# Designing an antibody Fv against a BrnT family toxin

Target, a BrnT family toxin (residues unprefixed): MRIGDFEWDDGNVLHLALGHGIEPDEAEEVLAIAPLVRKTKKGHYAAFGRTQAGRLLVIVFEKRASERVRVITGWDMSGTERRYYQSARRGAGP

Starting Fv (heavy chain H:, light chain L:, each numbered sequentially): VH: QVQLQQWGAGLLKPSETLSLTCAVYGGSFSGYYWSWIRQPPGKGLEWIGEISHRGSTDYNPSLKSRVTMSVDTSKNQFSLKVSSVTAADTAVYFCARLHETPPWKPVWGKGTTVTVSS VL: QSVLTQPPSASGTPGQRVSISCSGSSSTIGSNDVWWYQQLPGTAPKLLIFFDIIRPSGVPDRFSGSKSGTSASLAISGLRSEDEADYYCAAWDDSTDSAVFGTGTKVTVL

A model of the two together, with the target as the first chain:
């Protein structure tokens, strides 16, 4: 999936920061660093990935017009999500 | 711990409008989709629709002509209206947060029994 | 208009394995993740499986999900009396922009 620009406003920035302790840069890193992506519904996706610092996150986002992305929510991977993520990466190679 | 509390009239006559409300406690209302699901007696689950905190909706196509959902963000509430009810609308109605929730744990209301008299 | 078709019933004796199929289409299971719910009488459904195969915290590992093409399956190994319940698959339908629950399967423990 190719990602252009991110749509950040006070609404989603505050939701991630206050609700989940996630900064915009962390969400962007997850999407940039080889995420495992699952479709949740048309135009909506969940990305499993890591930040530059190694934090394992799930980032839920919407694809918008012109390849733009709006992050909706995110959270630290649970133990079950980490096992799923690590298993899928081993199957994907190197 | 997010909890959903739902209420509304449980006994209706044919042609009336069903109206149910669900309040969100113990968590954020913003950033999520909020759903209504119903279950007729002895039958399966039927998704009615969902609404975002900004009012964007998706509805079950078989019900879309009779269904309206709304939000009141100042009260952390969302509501369902079903117009022109018949006996086929008799069911337990649940509000829920089904999708895009950490740690992928849906939250369901306890249900409201709605009976449409014949 | 899409339907997720499940067998109306399934049964087994304690300790056995029971499998429940969920048959969909290219716009449902073929394009979107499958969720599985357990519903005990008089209660709201409880999530057992999401993203085809992942168990939420607290769900026993004797519940497992799988998917092939446009069909999915829930397996219950080591069947126990408390597993007697109704089971539903669910998926998003891209063609109608709506969610769909399966027709439901009553599991009986003999």
């Amino acid at each position: 999936m190719r990602i252009g620009d991110f749509e950040w406003d006070d609404g989603n920035v505050l939701h991630l920061a206050l609700g989940h302790g996630i900064e915009p840069d962390e969400a962007e890193e997850v999407l940039a660093i080889a995420p495992l992506v699952r479709k949740t519904k048309k135009g909506h996706y969940a990305a499993f990935g890591r930040t530059q610092a190694g934090r394992l996150l799930v980032i839920v986002f919407e694809k918008r017009a012109s390849e733009r992305v709006r992050v909706i929510t995110g959270w630290d991977m649970s133990g079950t999500e980490r096992r799923y993520y690590q298993s899928a990466r081993r199957g994907a190679g190197p | 711990q997010v909890q959903l509390q739902q209420w509304g009239a449980g006994l209706l006559k044919p042609s009336e409008t069903l109206s149910l409300t669900c309040a969100v406690y113990g968590g954020s209302f913003s950033g999520y989709y909020w759903s209504w699901i119903r279950q007729p007696p002895g039958k399966g689950l039927e998704w009615i629709g969902e609404i975002s905190h900004r009012g964007s909706t998706d509805y079950n196509p078989s019900l879309k002509s009779r269904v309206t959902m709304s939000v009141d963000t100042s009260k952390n509430q969302f509501s369902l209206k079903v117009s022109s009810v018949t006996a086929a609308d008799t069911a337990v109605y649940f509000c829920a947060r089904l999708h895009e929730t950490p740690p992928w744990k849906p939250v369901w209301g306890k249900g409201t029994t709605v009976t449409v008299s014949s | 208009q899409s339907v997720l078709t499940q067998p109306p019933s399934a049964s087994g004796t304690p300790g056995q394995r029971v499998s429940i199929s969920c048959s969909g289409s290219s716009s449902t299971i073929g394009s979107n993740d499958v969720w599985w719910y357990q519903q005990l009488p008089g209660t709201a459904p409880k999530l057992l499986i999401f993203f085809d195969i992942i168990r939420p915290s607290g769900v026993p590992d004797r519940f497992s999900g799988s998917k092939s093409g446009t069909s999915a399956s829930l397996a219950i190994s080591g069947l126990r009396s408390e597993d007697e319940a109704d089971y539903y698959c669910a998926a998003w339908d891209d063609s109608t922009d709506s969610a769909v629950f399966g027709t439901g399967t009553k599991v009986t423990v003999l």

All structures and binding changes here are computational predictions, not observations.

## Step 1: L:D33Q and L:F50Y

Together, L:D33Q and L:F50Y weaken the predicted interaction. L:D33 forms a salt bridge with R38 that neutral glutamine cannot keep, while framework residue L:F50 only grazes E81. The variant cannot be placed confidently, so the cause is uncertain.

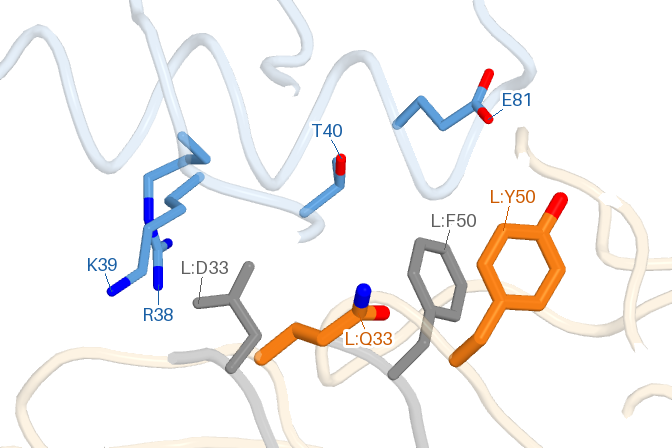
L:D33Q and L:F50Y near R38 and E81, with old side chains gray, new ones orange and target residues blue. Only one of the repeated predictions is pictured each time, with dashes for its possible hydrogen bonds; the description keeps to bonds found in a majority of the models.

## Step 2: L:I54F

Applied to the starting Fv, L:I54F is predicted to be detrimental to binding. L:I54 rests against Y84 on a target helix. A ring may be too bulky here, though no reliable pose is available to check.

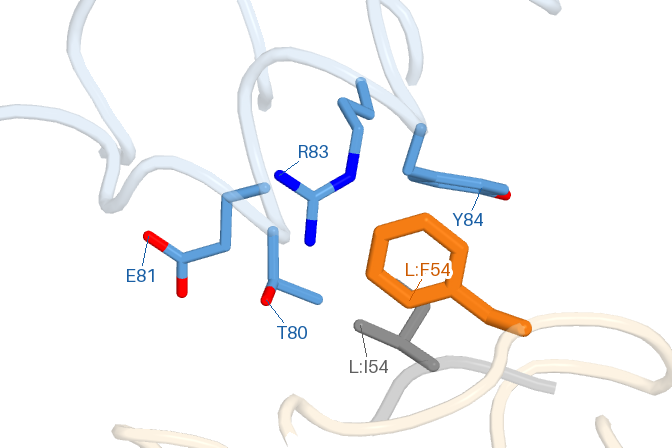
L:I54F near target residues T80, R83 and Y84.

## Step 3: H:Y32R

If H:Y32R is made, binding is likely to be poorer. The CDR-H1 tyrosine lies against the target's H15. Flexible, charged arginine may replace that flat surface badly, but the variant's placement is uncertain.

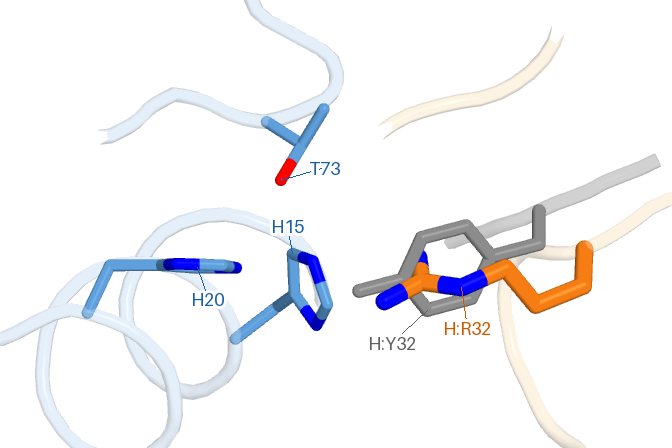
H:Y32R near target residues H15, H20 and T73.

## Step 4: H:T101S and L:W92P

With H:T101S and L:W92P, predicted recognition is far better, making this the best design so far. H:S101 skims W75 as threonine did, and L:P92 keeps the contact with K41. Elsewhere, L:S31 gains a backbone hydrogen bond to K39, and L:I53 leaves Y84. The loops may settle more favorably, but neither substitution can be credited alone.

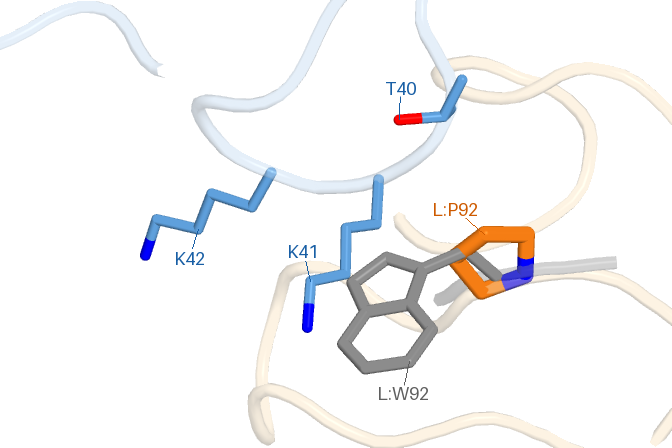
L:W92P near target residues T40, K41 and K42.

## Step 5: H:P102H, L:I54Y and L:R55Y

Combining H:P102H, L:I54Y and L:R55Y greatly weakens the modelled interaction. Beforehand, H:P102 meets W75, L:I54 meets Y84 and L:R55 just reaches T80. Three new aromatic rings may crowd the interface, although no dependable pose shows how.

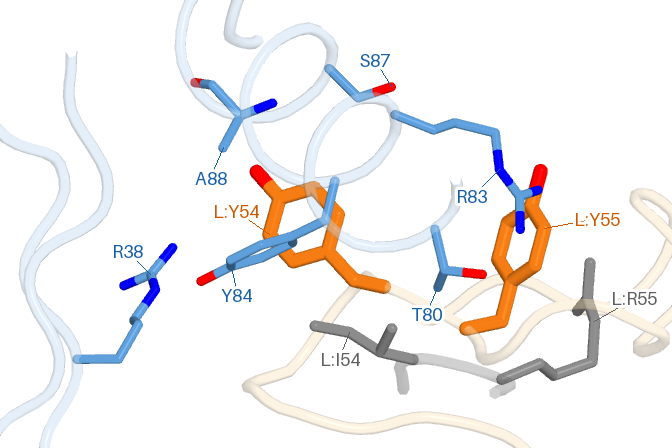
L:I54Y and L:R55Y near target residues T80, R83 and Y84.

## Step 6: H:E100Y and L:D33A

H:E100Y with L:D33A is predicted to harm binding. H:E100 hydrogen-bonds to T40 and H44 and touches V60, whereas tyrosine lies against K41. Alanine gives up the R38 salt bridge and scarcely reaches the target. New packing by H:P102 and H:P103 apparently does not compensate.

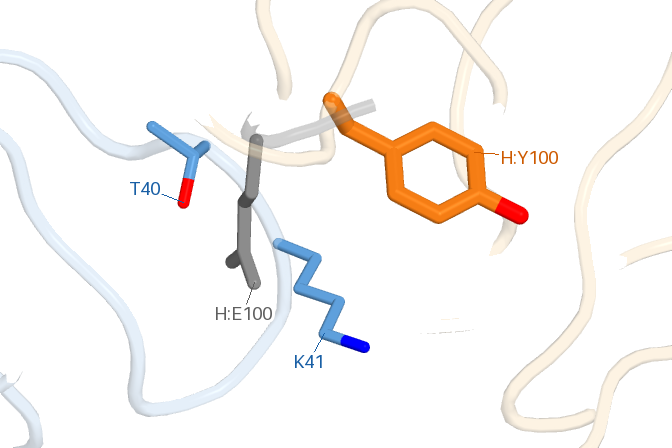
H:E100Y near target residues T40 and K41, with the old binder laid onto the new pose.

## Step 7: H:P102V

If H:P102V is made, binding is likely to be poorer. Valine still meets W75, but H:E100 loses its hydrogen bonds to T40 and H44. Proline's restricted backbone may hold CDR-H3 in a shape that positions its neighbors.

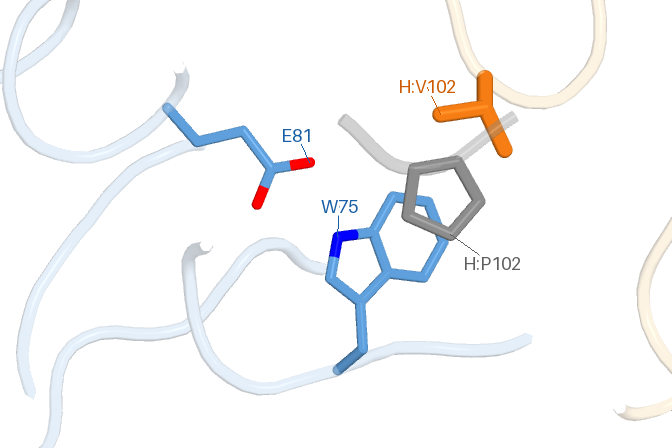
H:P102V near target residues W75 and E81, with the old binder laid onto the new pose.

## Step 8: L:F51Y

In the L:F51Y variant, computed recognition is poorer. Tyrosine keeps the packing against R38 and F48 and reaches Y84, but loses T40 and the backbone hydrogen bond to R38. H:W104 also loses T40, A46 and its hydrogen bond to E81, suggesting that the added hydroxyl disturbs a snug, shared patch.

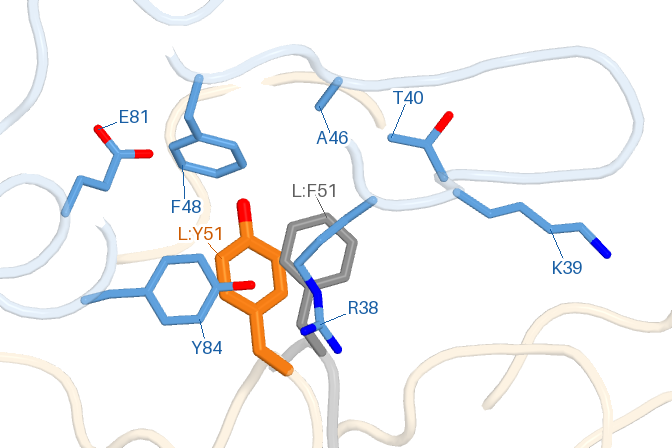
L:F51Y near target residues R38, T40, F48 and Y84.

## Step 9: H:G31Y

H:G31Y strengthens the predicted interaction and joins the best design so far. Glycine only brushes H15, I72 and T73, whereas tyrosine settles against H15. The ring probably helps by covering a histidine that glycine, lacking a side chain, can hardly reach.

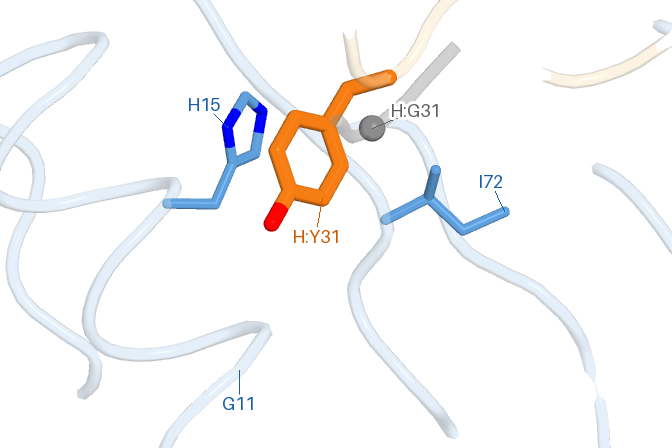
H:G31Y near target residues G11, H15 and I72.

## Step 10: L:P92E and L:D94S

Applied together in CDR-L3, L:P92E and L:D94S are predicted to be highly detrimental. Glutamate loses proline's packing against K41 without forming a salt bridge. Serine reduces the K39 salt bridge to a hydrogen bond and lets go of K42. Near these lysines, the exact position of a negative charge seems to matter.

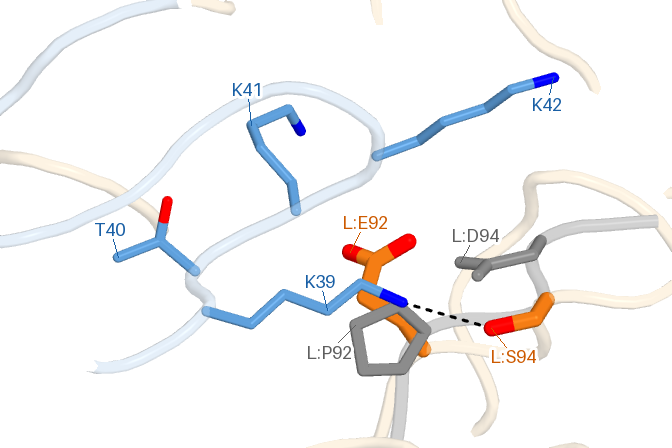
L:P92E and L:D94S near target residues K39, K41 and K42.

## Step 11: H:E100Y, L:D33V and L:P92W

With H:E100Y, L:D33V and L:P92W, binding is likely to be better, and all three enter the best design so far. Valine trades the R38 salt bridge for packing along the R38–T40 strand and a backbone-to-backbone hydrogen bond with K39. H:Y100 again exchanges T40, H44 and V60 for K41, while H:P102 gains V60 and T73 and H:P103 gains W75. The restored L:W92 covers K42 as well as K41.

H:E100Y also appears in the weaker-scoring step 6, so its partners probably matter. Branched valine may fit the strand better than alanine, though its effect is not isolated.

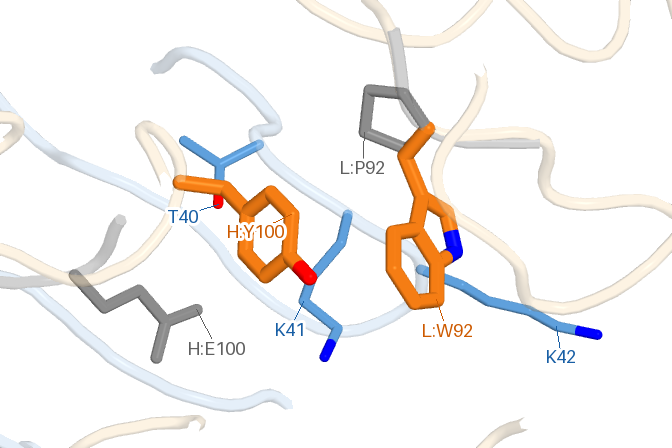
H:E100Y and L:P92W near target residues T40, K41 and K42, with the old binder laid onto the new pose.

## Step 12: H:P103W, L:S31D and L:W92P

With H:P103W, L:S31D and L:W92P, predicted recognition is far poorer. Beforehand, H:P103 lies against W75, L:S31 grazes K39 and L:W92 covers K41 and K42. No trustworthy pose emerges. Since L:W92P is part of the gain in step 4, suspicion falls on the other substitutions or the changed surroundings.

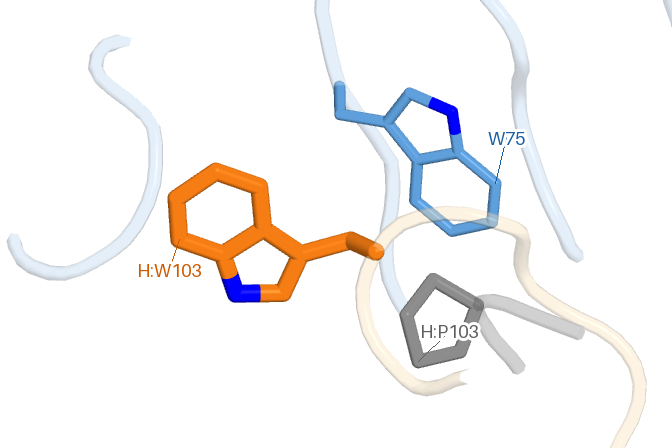
H:P103W near target residue W75, with the variant laid onto the earlier design's pose.

## Step 13: H:Y100D, L:F51Y and L:I53W

Together, H:Y100D, L:F51Y and L:I53W sharply weaken the computed interaction. Aspartate leaves K41 for H44 and I72, L:Y51 loses R38, and L:W53 keeps the contact with Y84. H:P102 loses V60 and T73, and H:W104 loses A46, as in step 8. Reduced nonpolar packing plausibly outweighs aspartate's new hydrogen bond to H44.

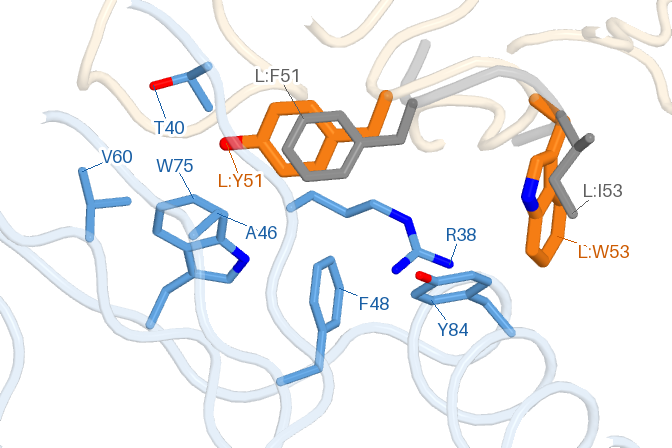
L:F51Y and L:I53W near target residues R38, A46, F48 and Y84.

## Step 14: L:V33H and L:I53W

L:V33H with L:I53W is predicted to be very damaging to binding. Histidine touches R38 and K39 but loses T40 and valine's backbone hydrogen bond with K39, perhaps because its ring cannot sit as close to the strand. L:W53 again meets Y84, and its share of the loss is unknown.

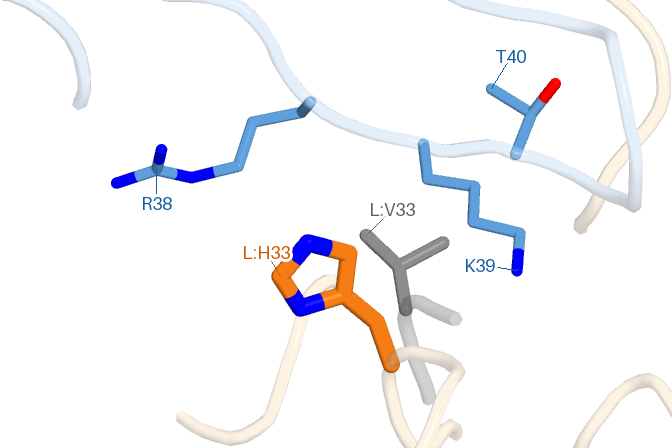
L:V33H near target residues R38, K39 and T40.

## Step 15: H:W104R and L:N32V

If H:W104R and L:N32V are made, binding is likely to be far poorer. Arginine keeps W75 and forms a salt bridge with E81, but abandons A46 and V60. L:V32 retains K39 and adds T40. The likeliest reading is that an ion pair cannot replace tryptophan's broad hydrophobic contact.

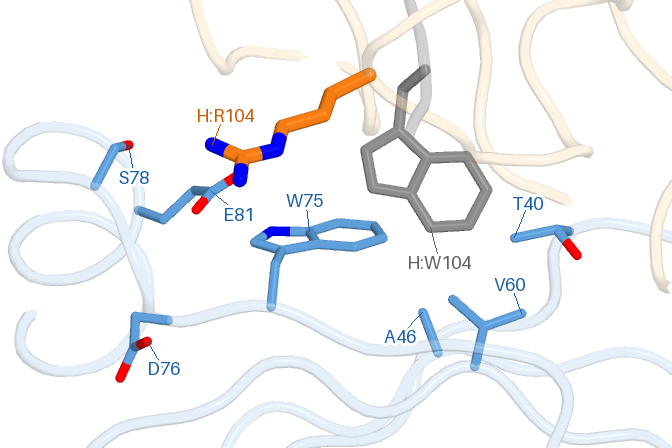
H:W104R near target residues A46, V60, W75 and E81.

## Step 16: H:D58R

In the H:D58R variant, predicted recognition is about the same, and the substitution is not kept. The CDR-H2 aspartate hardly contacts K41. Arginine brings a like charge near that lysine at no evident cost, perhaps because the position is peripheral.

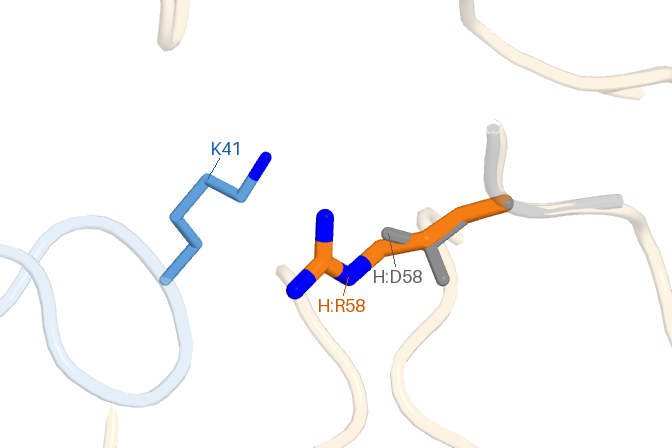
H:D58R near target residue K41.

## Step 17: L:D94Y

L:D94Y greatly weakens the predicted interaction. Tyrosine spreads over K39, K41 and K42 and hydrogen-bonds to the K41 backbone, but the K39 salt bridge disappears. L:V33 also loses its hold on K39 and T40. These losses apparently outweigh the gains, which include a salt bridge between H:D58 and K41.

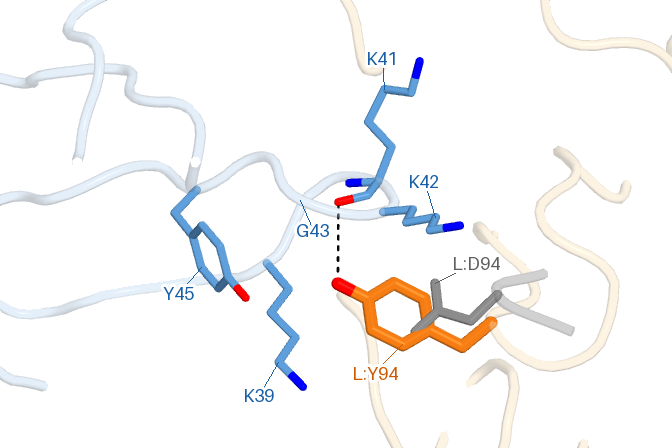
L:D94Y near target residues K39, K41 and K42.

## The resulting design: H:G31Y, H:E100Y, H:T101S and L:D33V

The best design overall comes from step 11 and is predicted to bind far better than the start, with a confidently modelled interface.

Final sequence: VH: QVQLQQWGAGLLKPSETLSLTCAVYGGSFSYYYWSWIRQPPGKGLEWIGEISHRGSTDYNPSLKSRVTMSVDTSKNQFSLKVSSVTAADTAVYFCARLHYSPPWKPVWGKGTTVTVSS VL: QSVLTQPPSASGTPGQRVSISCSGSSSTIGSNVVWWYQQLPGTAPKLLIFFDIIRPSGVPDRFSGSKSGTSASLAISGLRSEDEADYYCAAWDDSTDSAVFGTGTKVTVL

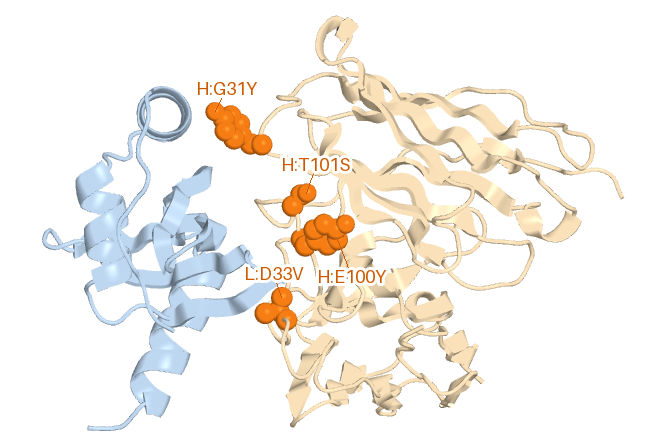
The whole final complex, with the target pale blue, the binder pale orange and side chains that differ from the start as orange spheres.

## What this target wants from a binder

Along R38–K42, the predictions favor compact, branched L:V33 against the strand, aromatic H:Y100 and L:W92 against K41, and acids at L:94 and H:50 to pair with K39 and K41, respectively. The first three are supported only as a combination.

On the nonpolar surface of A46, F48, V60 and W75, they favor phenylalanine at L:51, tryptophan at H:104 and prolines at H:102 and H:103. Tyrosine at H:31 suits the target's H15, and isoleucines at L:53 and L:54 suit Y84.

The predictions argue against tyrosine at L:51 or L:94, valine at H:102, phenylalanine at L:54 and arginine at H:32. Less directly, they discourage tryptophan at L:53 and arginine at H:104. New contacts tend not to pay when they dislodge L:V33 from the strand or H:W104 from the nonpolar surface.